Interface edits in a minibinder against a radical SAM core domain-containing protein

The starting design, an 84-residue minibinder, was modelled with a β-strand paired along the edge of a sheet in its target, a radical SAM core domain-containing protein from a marine sediment metagenome. All structures and binding effects described here were computed, and none was measured.

Target sequence: MAAIELVRKDGLALPTVYNTGGYDLVETLKLLEGFIDIYMPDMKYADSAVAQELSTAPDYPQVNREAVKEMHRQVGDLQTEKGVATRGLLVRHLVLPNRLAGSFEIIDFLAEEISGKTAINIMDQYRPCYKASSHTKINRRPTIEEFESVRQYAIEKGLNVLL

Starting design: GKKYKAEVFVFFDDERGIVIIIIIVTFPDGIEFAIINILDLDKPGKYDSDALLIYDGKTIIVDIDIYNDPKTRKVEVYPSVYER

Backbone model:
Amino acid sequence: MAAIELVRKDGLALPTVYNTGGYDLVETLKLLEGFIDIYMPDMKYADSAVAQELSTAPDYPQVNREAVKEMHRQVGDLQTEKGVATRGLLVRHLVLPNRLAGSFEIIDFLAEEISGKTAINIMDQYRPCYKASSHTKINRRPTIEEFESVRQYAIEKGLNVLL
Amino acid sequence: GKKYKAEVFVFFDDERGIVIIIIIVTFPDGIEFAIINILDLDKPGKYDSDALLIYDGKTIIVDIDIYNDPKTRKVEVYPSVYER
Repeated sequence: MAAIELVRKDGLALPTVYNTGGYDLVETLKLLEGFIDIYMPDMKYADSAVAQELSTAPDYPQVNREAVKEMHRQVGDLQTEKGVATRGLLVRHLVLPNRLAGSFEIIDFLAEEISGKTAINIMDQYRPCYKASSHTKINRRPTIEEFESVRQYAIEKGLNVLL
Repeated sequence: GKKYKAEVFVFFDDERGIVIIIIIVTFPDGIEFAIINILDLDKPGKYDSDALLIYDGKTIIVDIDIYNDPKTRKVEVYPSVYER
């Protein structure tokens, strides 16, 4: 809190972005209320068993959904002014091979429980630092078909799908 | 030609057991964004994430690699900023 207050005390009116993996407690997010302009959480997994296997956090899907609800309550849908995003929720979702991320369930949650206009960035790229050679289910990239089906589903549901 | 600047600030909050990382990205026209990452102070390892800034109607990727070594109280942060 003190570090965030220091930035704002210097009179900087710049957008403040909270960049997070999405495993945040609502009570912690309420301490941030008023200091964050743009929440940028991941939504990684819809399924508890997958979250246990890939991140040793079986409660991740539930904690993540509750966190995203609170973030949206605080800042609303993504707003842009003259090509600059100034406030709102922007969800990041990485498509995993073999439908392991539960992408369709995540999209349903966003459209049905958060907002039909939720902004989402759908990603298909393993970053080099996430080498997964020891996990046979994710030791490959998702196919173009796997990625595009998720992206098209999000568009069909009406979400604000970023390029 | 990249015309942006990224500055990194690291703050340790021992009372709450966290590390607060603030990355300030400055664009040529003086527009700035503050990107905040929060880590568990005592959890060692590598933490990677992308932040997305929307500027001049374009998506700007800030690829953030973070290395936390609690034993030495060393946090290394390597941002890379590029257009989609």

Binder Ala34 and Ile36, in strand 3, made backbone hydrogen bonds with target Pro15, Val17 and Asn19. On one side, binder Phe11, Ile20 and Ile22 covered the target helix bearing Ala3 and Val7. On the other, binder Leu52 lay against target Met40, Leu90, Arg92 and Asn121, while binder Ile54, Asp56 and Gly57 bonded to the backbone of target Ala85 and Gly83. Each candidate was compared with the reference, the best design up to that point. All edits were to the binder.

(1) K46L/L52Q changed Lys46, which had no stable target contact, and Leu52, in strand 5 against target Met40, Leu90, Arg92 and Asn121. The candidate ranked worse. Gln52 hydrogen-bonded to Asn121 but lost Met40 and Leu90, and Leu46 made no contact. The new bond probably did not repay the lost hydrophobic packing.

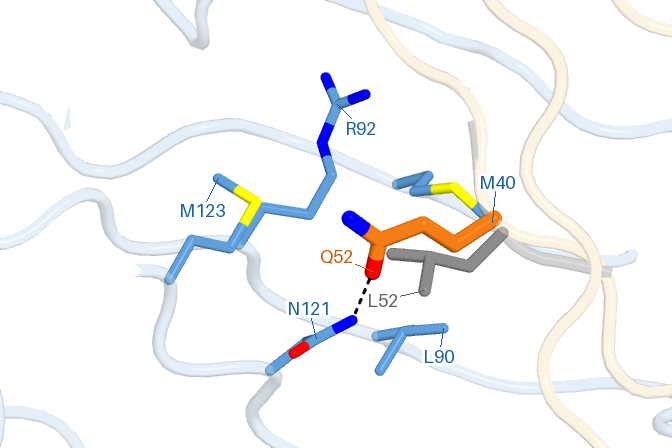
L52Q near target Met40, Leu90, Arg92 and Asn121, with the old side chain gray, the new one orange and target residues blue. Each close-up shows one of several predicted models, with close polar atoms joined by dashes; the discussion ignores those that don't recur across predictions.

(2) A51P/R84N altered loop residue Ala51, which grazed target Asn19, Met40 and Arg92, and the terminal Arg84, which touched target Leu163 and bonded to its backbone. The modelled interaction became stronger, and this candidate became the reference. Pro51 rested on Asn19, and Asn84 stayed against Leu163 without the hydrogen bond. Binder Leu52 left Met40 and, together with binder Thr59, reached Leu163. Proline may have stiffened the loop in a useful shape, although neither edit was tested alone.

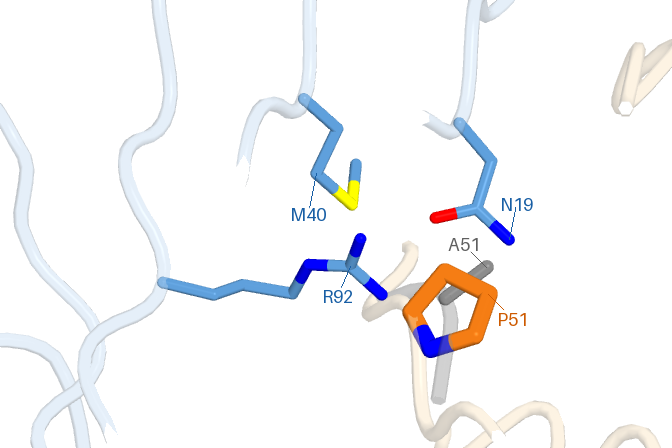
A51P beside target Asn19, Met40 and Arg92.

(3) R16N/F33Y replaced Arg16, a loop residue away from the interface, and Phe33, which lay on target Pro15 and Val84. This pair ranked worse. Tyr33 kept that packing and added a hydrogen bond to the backbone of target Ala85, while Asn16 touched nothing on the target. The contacts did not explain the decline.

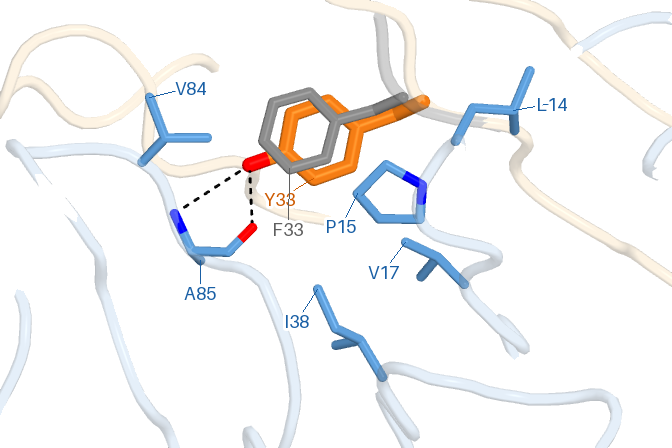
F33Y among target Pro15, Val84 and Ala85.

(4) In E32F/L52P, the outgoing Glu32 had leaned on target Leu14, and Leu52 on target Leu90, Asn121 and Leu163. The modelled interaction was far weaker, and no reliable binding mode emerged. Proline lacks a backbone NH and fits poorly in strands, so it may have distorted strand 5, though Phe32 could also have contributed.

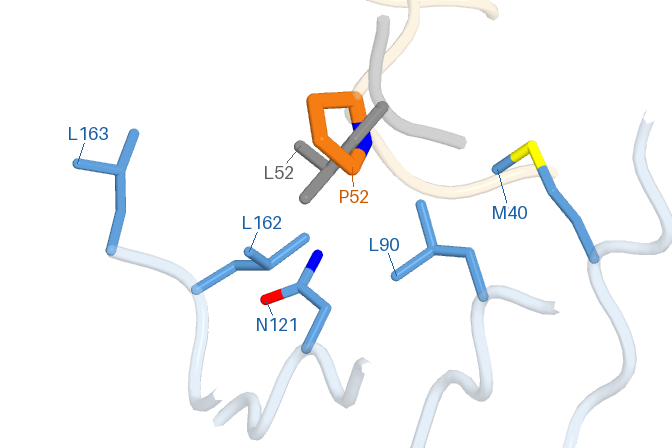
L52P with target Leu90, Asn121 and Leu163.

(5) I36F/I54W enlarged two strand residues. Binder Ile36 had touched target Thr16 and Tyr18 while pairing with Val17 and Asn19, and binder Ile54 had packed against and bonded to target Ala85. The result ranked far worse. Phe36 kept its backbone bonds and reached target Val7 and Phe35, but Trp54 lost the bond to Ala85, and binder Leu52 and Thr59 left target Leu163. The larger rings probably shifted the binder out of its close fit.

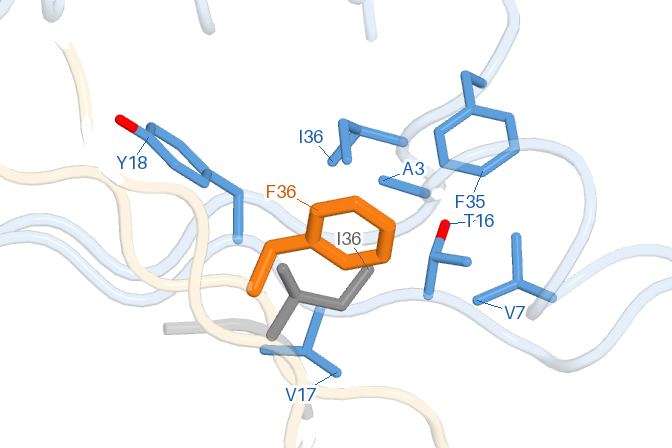
I36F near target Val7, Thr16, Tyr18 and Phe35.

(6) D40W/I64T changed Asp40, which made no lasting contact, and Ile64 of strand 6, which brushed target Asn19. The modelled interaction weakened. Neither new residue engaged the target, and binder Leu52 returned to target Met40 as it and binder Thr59 lost Leu163. An indirect effect through the binder's own sheet was one possible cause.

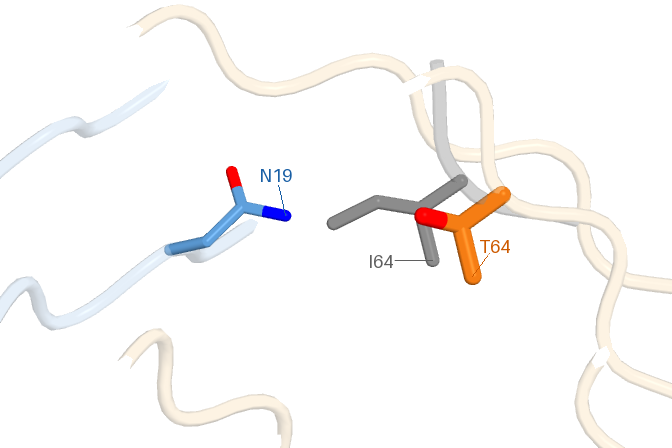
I64T and target Asn19.

(7) I24Y/L52E replaced Ile24, which was clear of the target, and Leu52, which sat on target Leu90, Asn121 and Leu163. It ranked below the reference. Tyr24 only skimmed target Leu6 and Val7, and Glu52 hydrogen-bonded to Asn121 but gave up both leucines. As with glutamine, a polar group appeared ill suited to this largely hydrophobic patch.

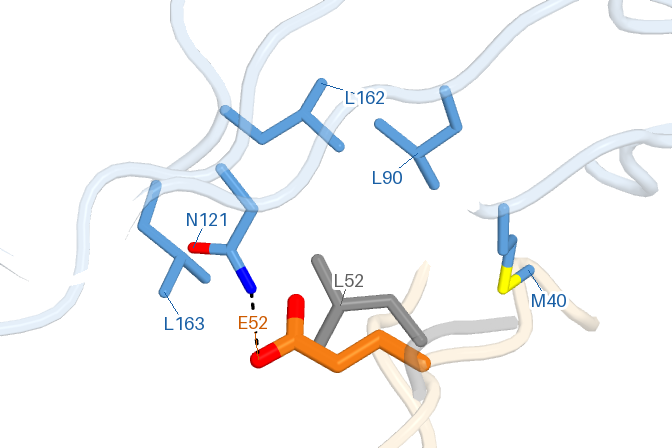
L52E facing target Leu90, Asn121 and Leu163.

(8) R16Y/D50S altered the non-contacting Arg16 and loop residue Asp50, which in the reference formed a salt bridge with target Arg127. The ranking was essentially unchanged, and the reference was kept. Ser50 lay only loosely near target Arg92 and Met123, and Tyr16 stayed off the target. The salt bridge seemed dispensable, perhaps because water competes for such pairs.

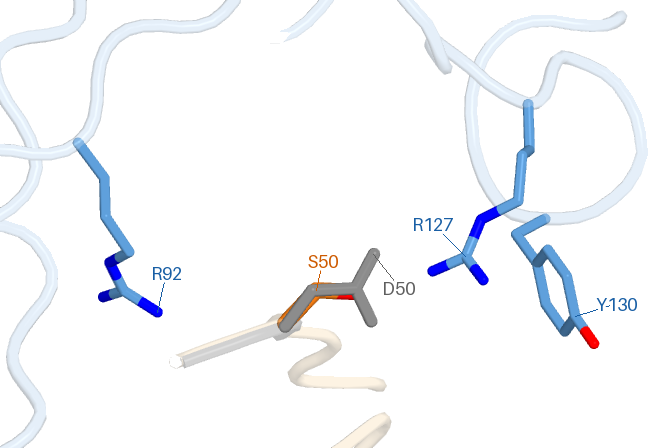
D50S with target Arg92, Arg127 and Tyr130.

(9) D50S/L52I again replaced Asp50, the partner of target Arg127, this time with Leu52, which touched target Leu90, Asn121 and Leu163. The candidate ranked better and became the new reference. Ser50 grazed target Arg92, while Ile52 kept Leu90 and Asn121 and exchanged Leu163 for Leu162. Since D50S had been part of a neutral pair, isoleucine was the likelier contributor. It is β-branched, which suits a strand, and long enough to reach the target leucines.

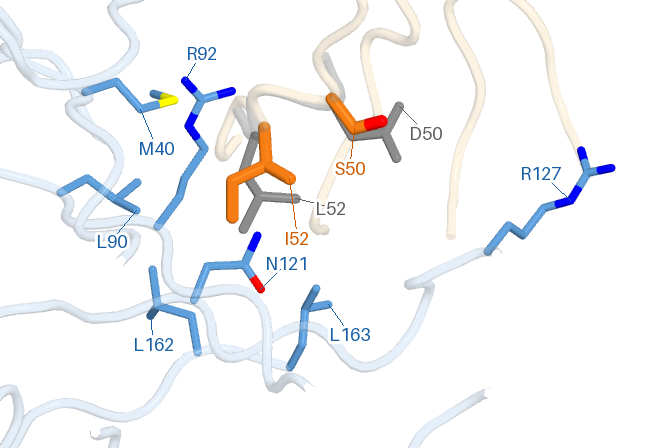
L52I and D50S near target Leu90, Arg92, Asn121, Arg127 and Leu162.

(10) E7K/I18K placed lysines in strands 1 and 2, where Glu7 and Ile18 had no persistent target contact. The modelled interaction held about level, and the edits were not retained. Neither lysine reached the target, which probably explained the tolerance.

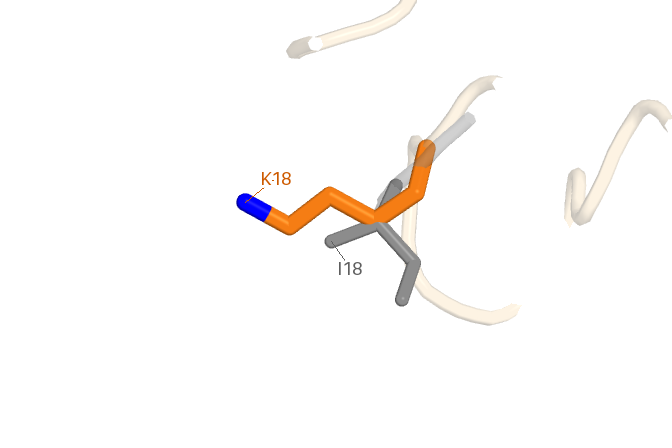
I18K, with no target residue near enough to be drawn.

(11) P51K/I54E put charges in place of Pro51, which rested on target Asn19, and Ile54, which bonded to target Ala85 and packed against it and Leu162. This candidate ranked far worse and could not be placed on the target with confidence. A carboxylate on that nonpolar surface would probably be costly, and losing proline may also have loosened the loop.

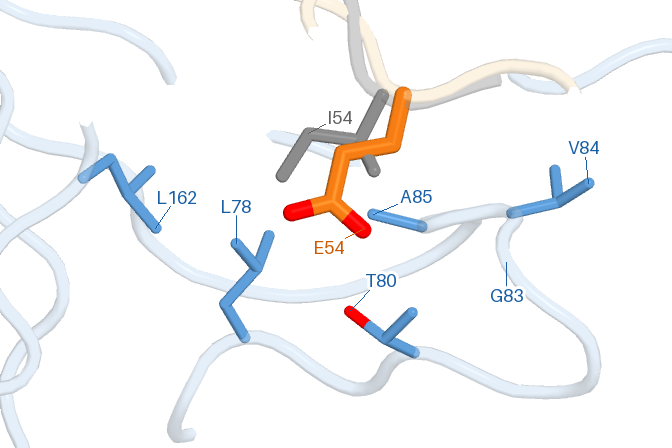
I54E laid onto the reference pose, near target Val84, Ala85 and Leu162.

(12) F11Y/E32V changed Phe11, in strand 1 against target Ala3, and Glu32, against target Leu14. The modelled interaction weakened sharply, leaving no dependable pose. Without one, the cause could not be traced to either edit, although both replacements of Glu32 had now accompanied this result.

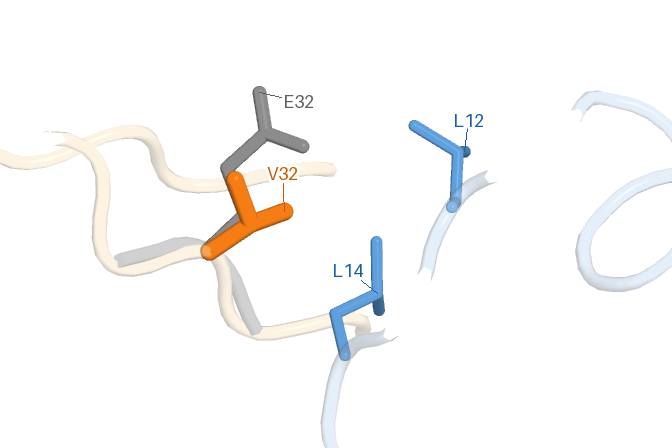
E32V laid onto the reference pose, beside target Leu12 and Leu14.

(13) F11Y/S49V combined the same edit over target Ala3 with replacement of Ser49, which hydrogen-bonded to target Asn19 from strand 4. It ranked far below the reference. Tyr11 still touched Ala3, but Val49 only brushed Asn19, and binder Ile52 lost target Leu162. Valine cannot make serine's side-chain hydrogen bond, a plausible cost, but Tyr11 was common to two large declines and could not be excluded.

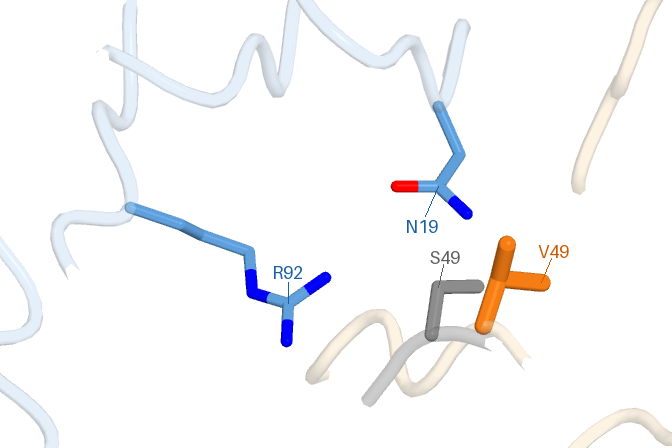
S49V next to target Asn19 and Arg92.

(14) I31R/I52F replaced Ile31, at the fringe of target Val84, and Ile52, on target Leu90, Asn121 and Leu162. Little changed in the ranking, so the reference stood. Arg31 remained peripheral, while Phe52 traded Leu162 for target Met40 and Arg92. Binder Tyr55 gained target Val84, and binder Ile36 lost target Ile4. The patch around position 52 apparently accommodated a larger hydrophobic side chain.

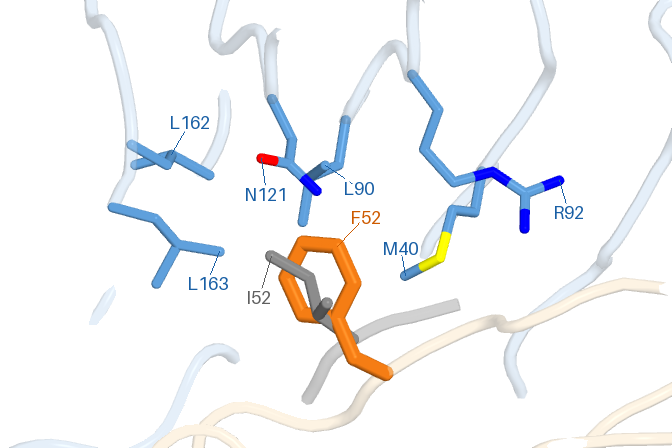
I52F among target Met40, Leu90, Arg92, Asn121 and Leu162.

(15) P51L/I64S changed Pro51, which lay against target Asn19, and Ile64, which just reached it. The modelled interaction was weaker. Leu51 touched both Asn19 and target Met40, binder Ser50 gained a backbone hydrogen bond to target Arg92, and Ser64 made no contact. These gains did not account for the outcome. Lost loop rigidity or poorer packing within the binder may have outweighed them.

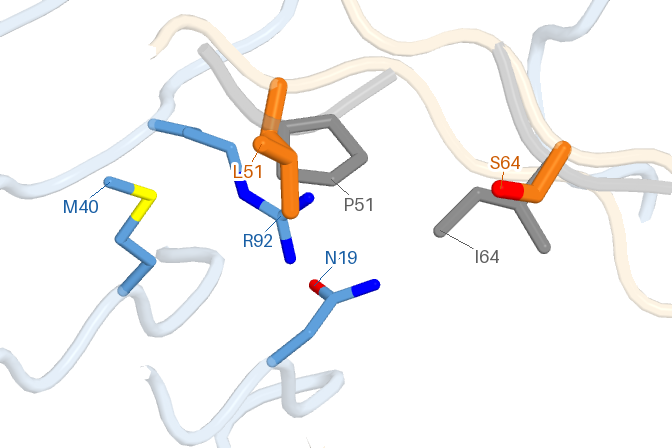
P51L and I64S near target Asn19, Met40 and Arg92.

(16) P51T/I52V edited adjacent residues: Pro51, on target Asn19, and Ile52, on target Leu90, Asn121 and Leu162. The pair ranked far worse. Thr51 hydrogen-bonded to Asn19 and touched target Met40, but Val52 made only glancing contact with Met40, Leu90 and Asn121. Valine was probably too short for the patch, and removing proline may have added to the loss.

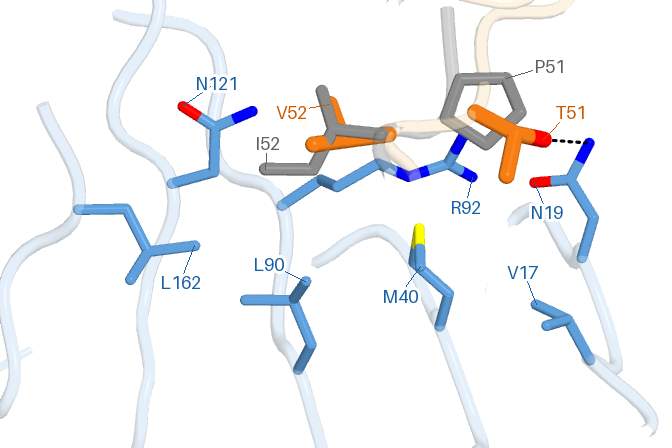
I52V and P51T with target Asn19, Met40, Leu90, Asn121 and Leu162.

The best design was candidate 9, which carried D50S/A51P/L52I/R84N. It ranked far better than the starting design and had a confidently predicted interface.

Final design: GKKYKAEVFVFFDDERGIVIIIIIVTFPDGIEFAIINILDLDKPGKYDSSPILIYDGKTIIVDIDIYNDPKTRKVEVYPSVYEN

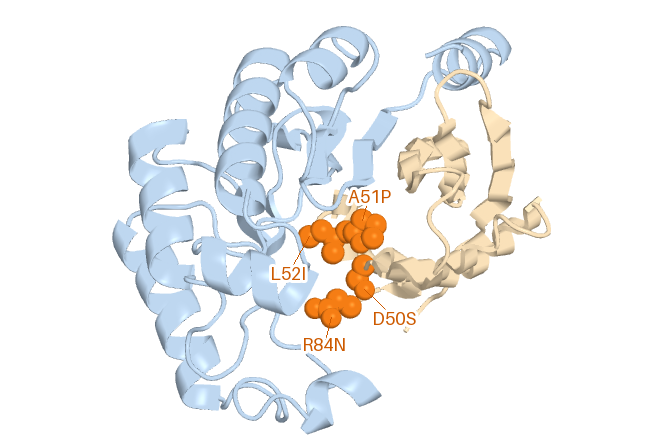
The final complex, with the target pale blue, the binder pale orange and the side chains that differ from the start as orange spheres.

The predictions favored a binder that kept its backbone pairing, through Ala34 and Ile36 to target Pro15, Val17 and Asn19, and through Ile54, Asp56 and Gly57 to target Ala85 and Gly83. Around that pairing they favored fitted nonpolar side chains: binder Phe11, Ile20 and Ile22 over the target's first helix, Phe33 on target Pro15 and Val84, and isoleucine at binder positions 36 and 54. Binder position 52 did best with a sizeable hydrophobic residue, isoleucine or phenylalanine, against target Leu90 and Asn121. Target Asn19 was best served by hydrogen bonds from binder Asn37 and Ser49, with Pro51 alongside.

Because edits came in pairs, the changes to avoid were inferred rather than isolated. They included polar, short or proline residues at binder position 52, bulky rings at 36 and 54, charge at 54, tyrosine at 11 or 33, small polar residues at 64, and replacement of Glu32, Ser49 or Pro51. Added hydrogen bonds did not compensate in the modelled interaction when hydrophobic packing was lost.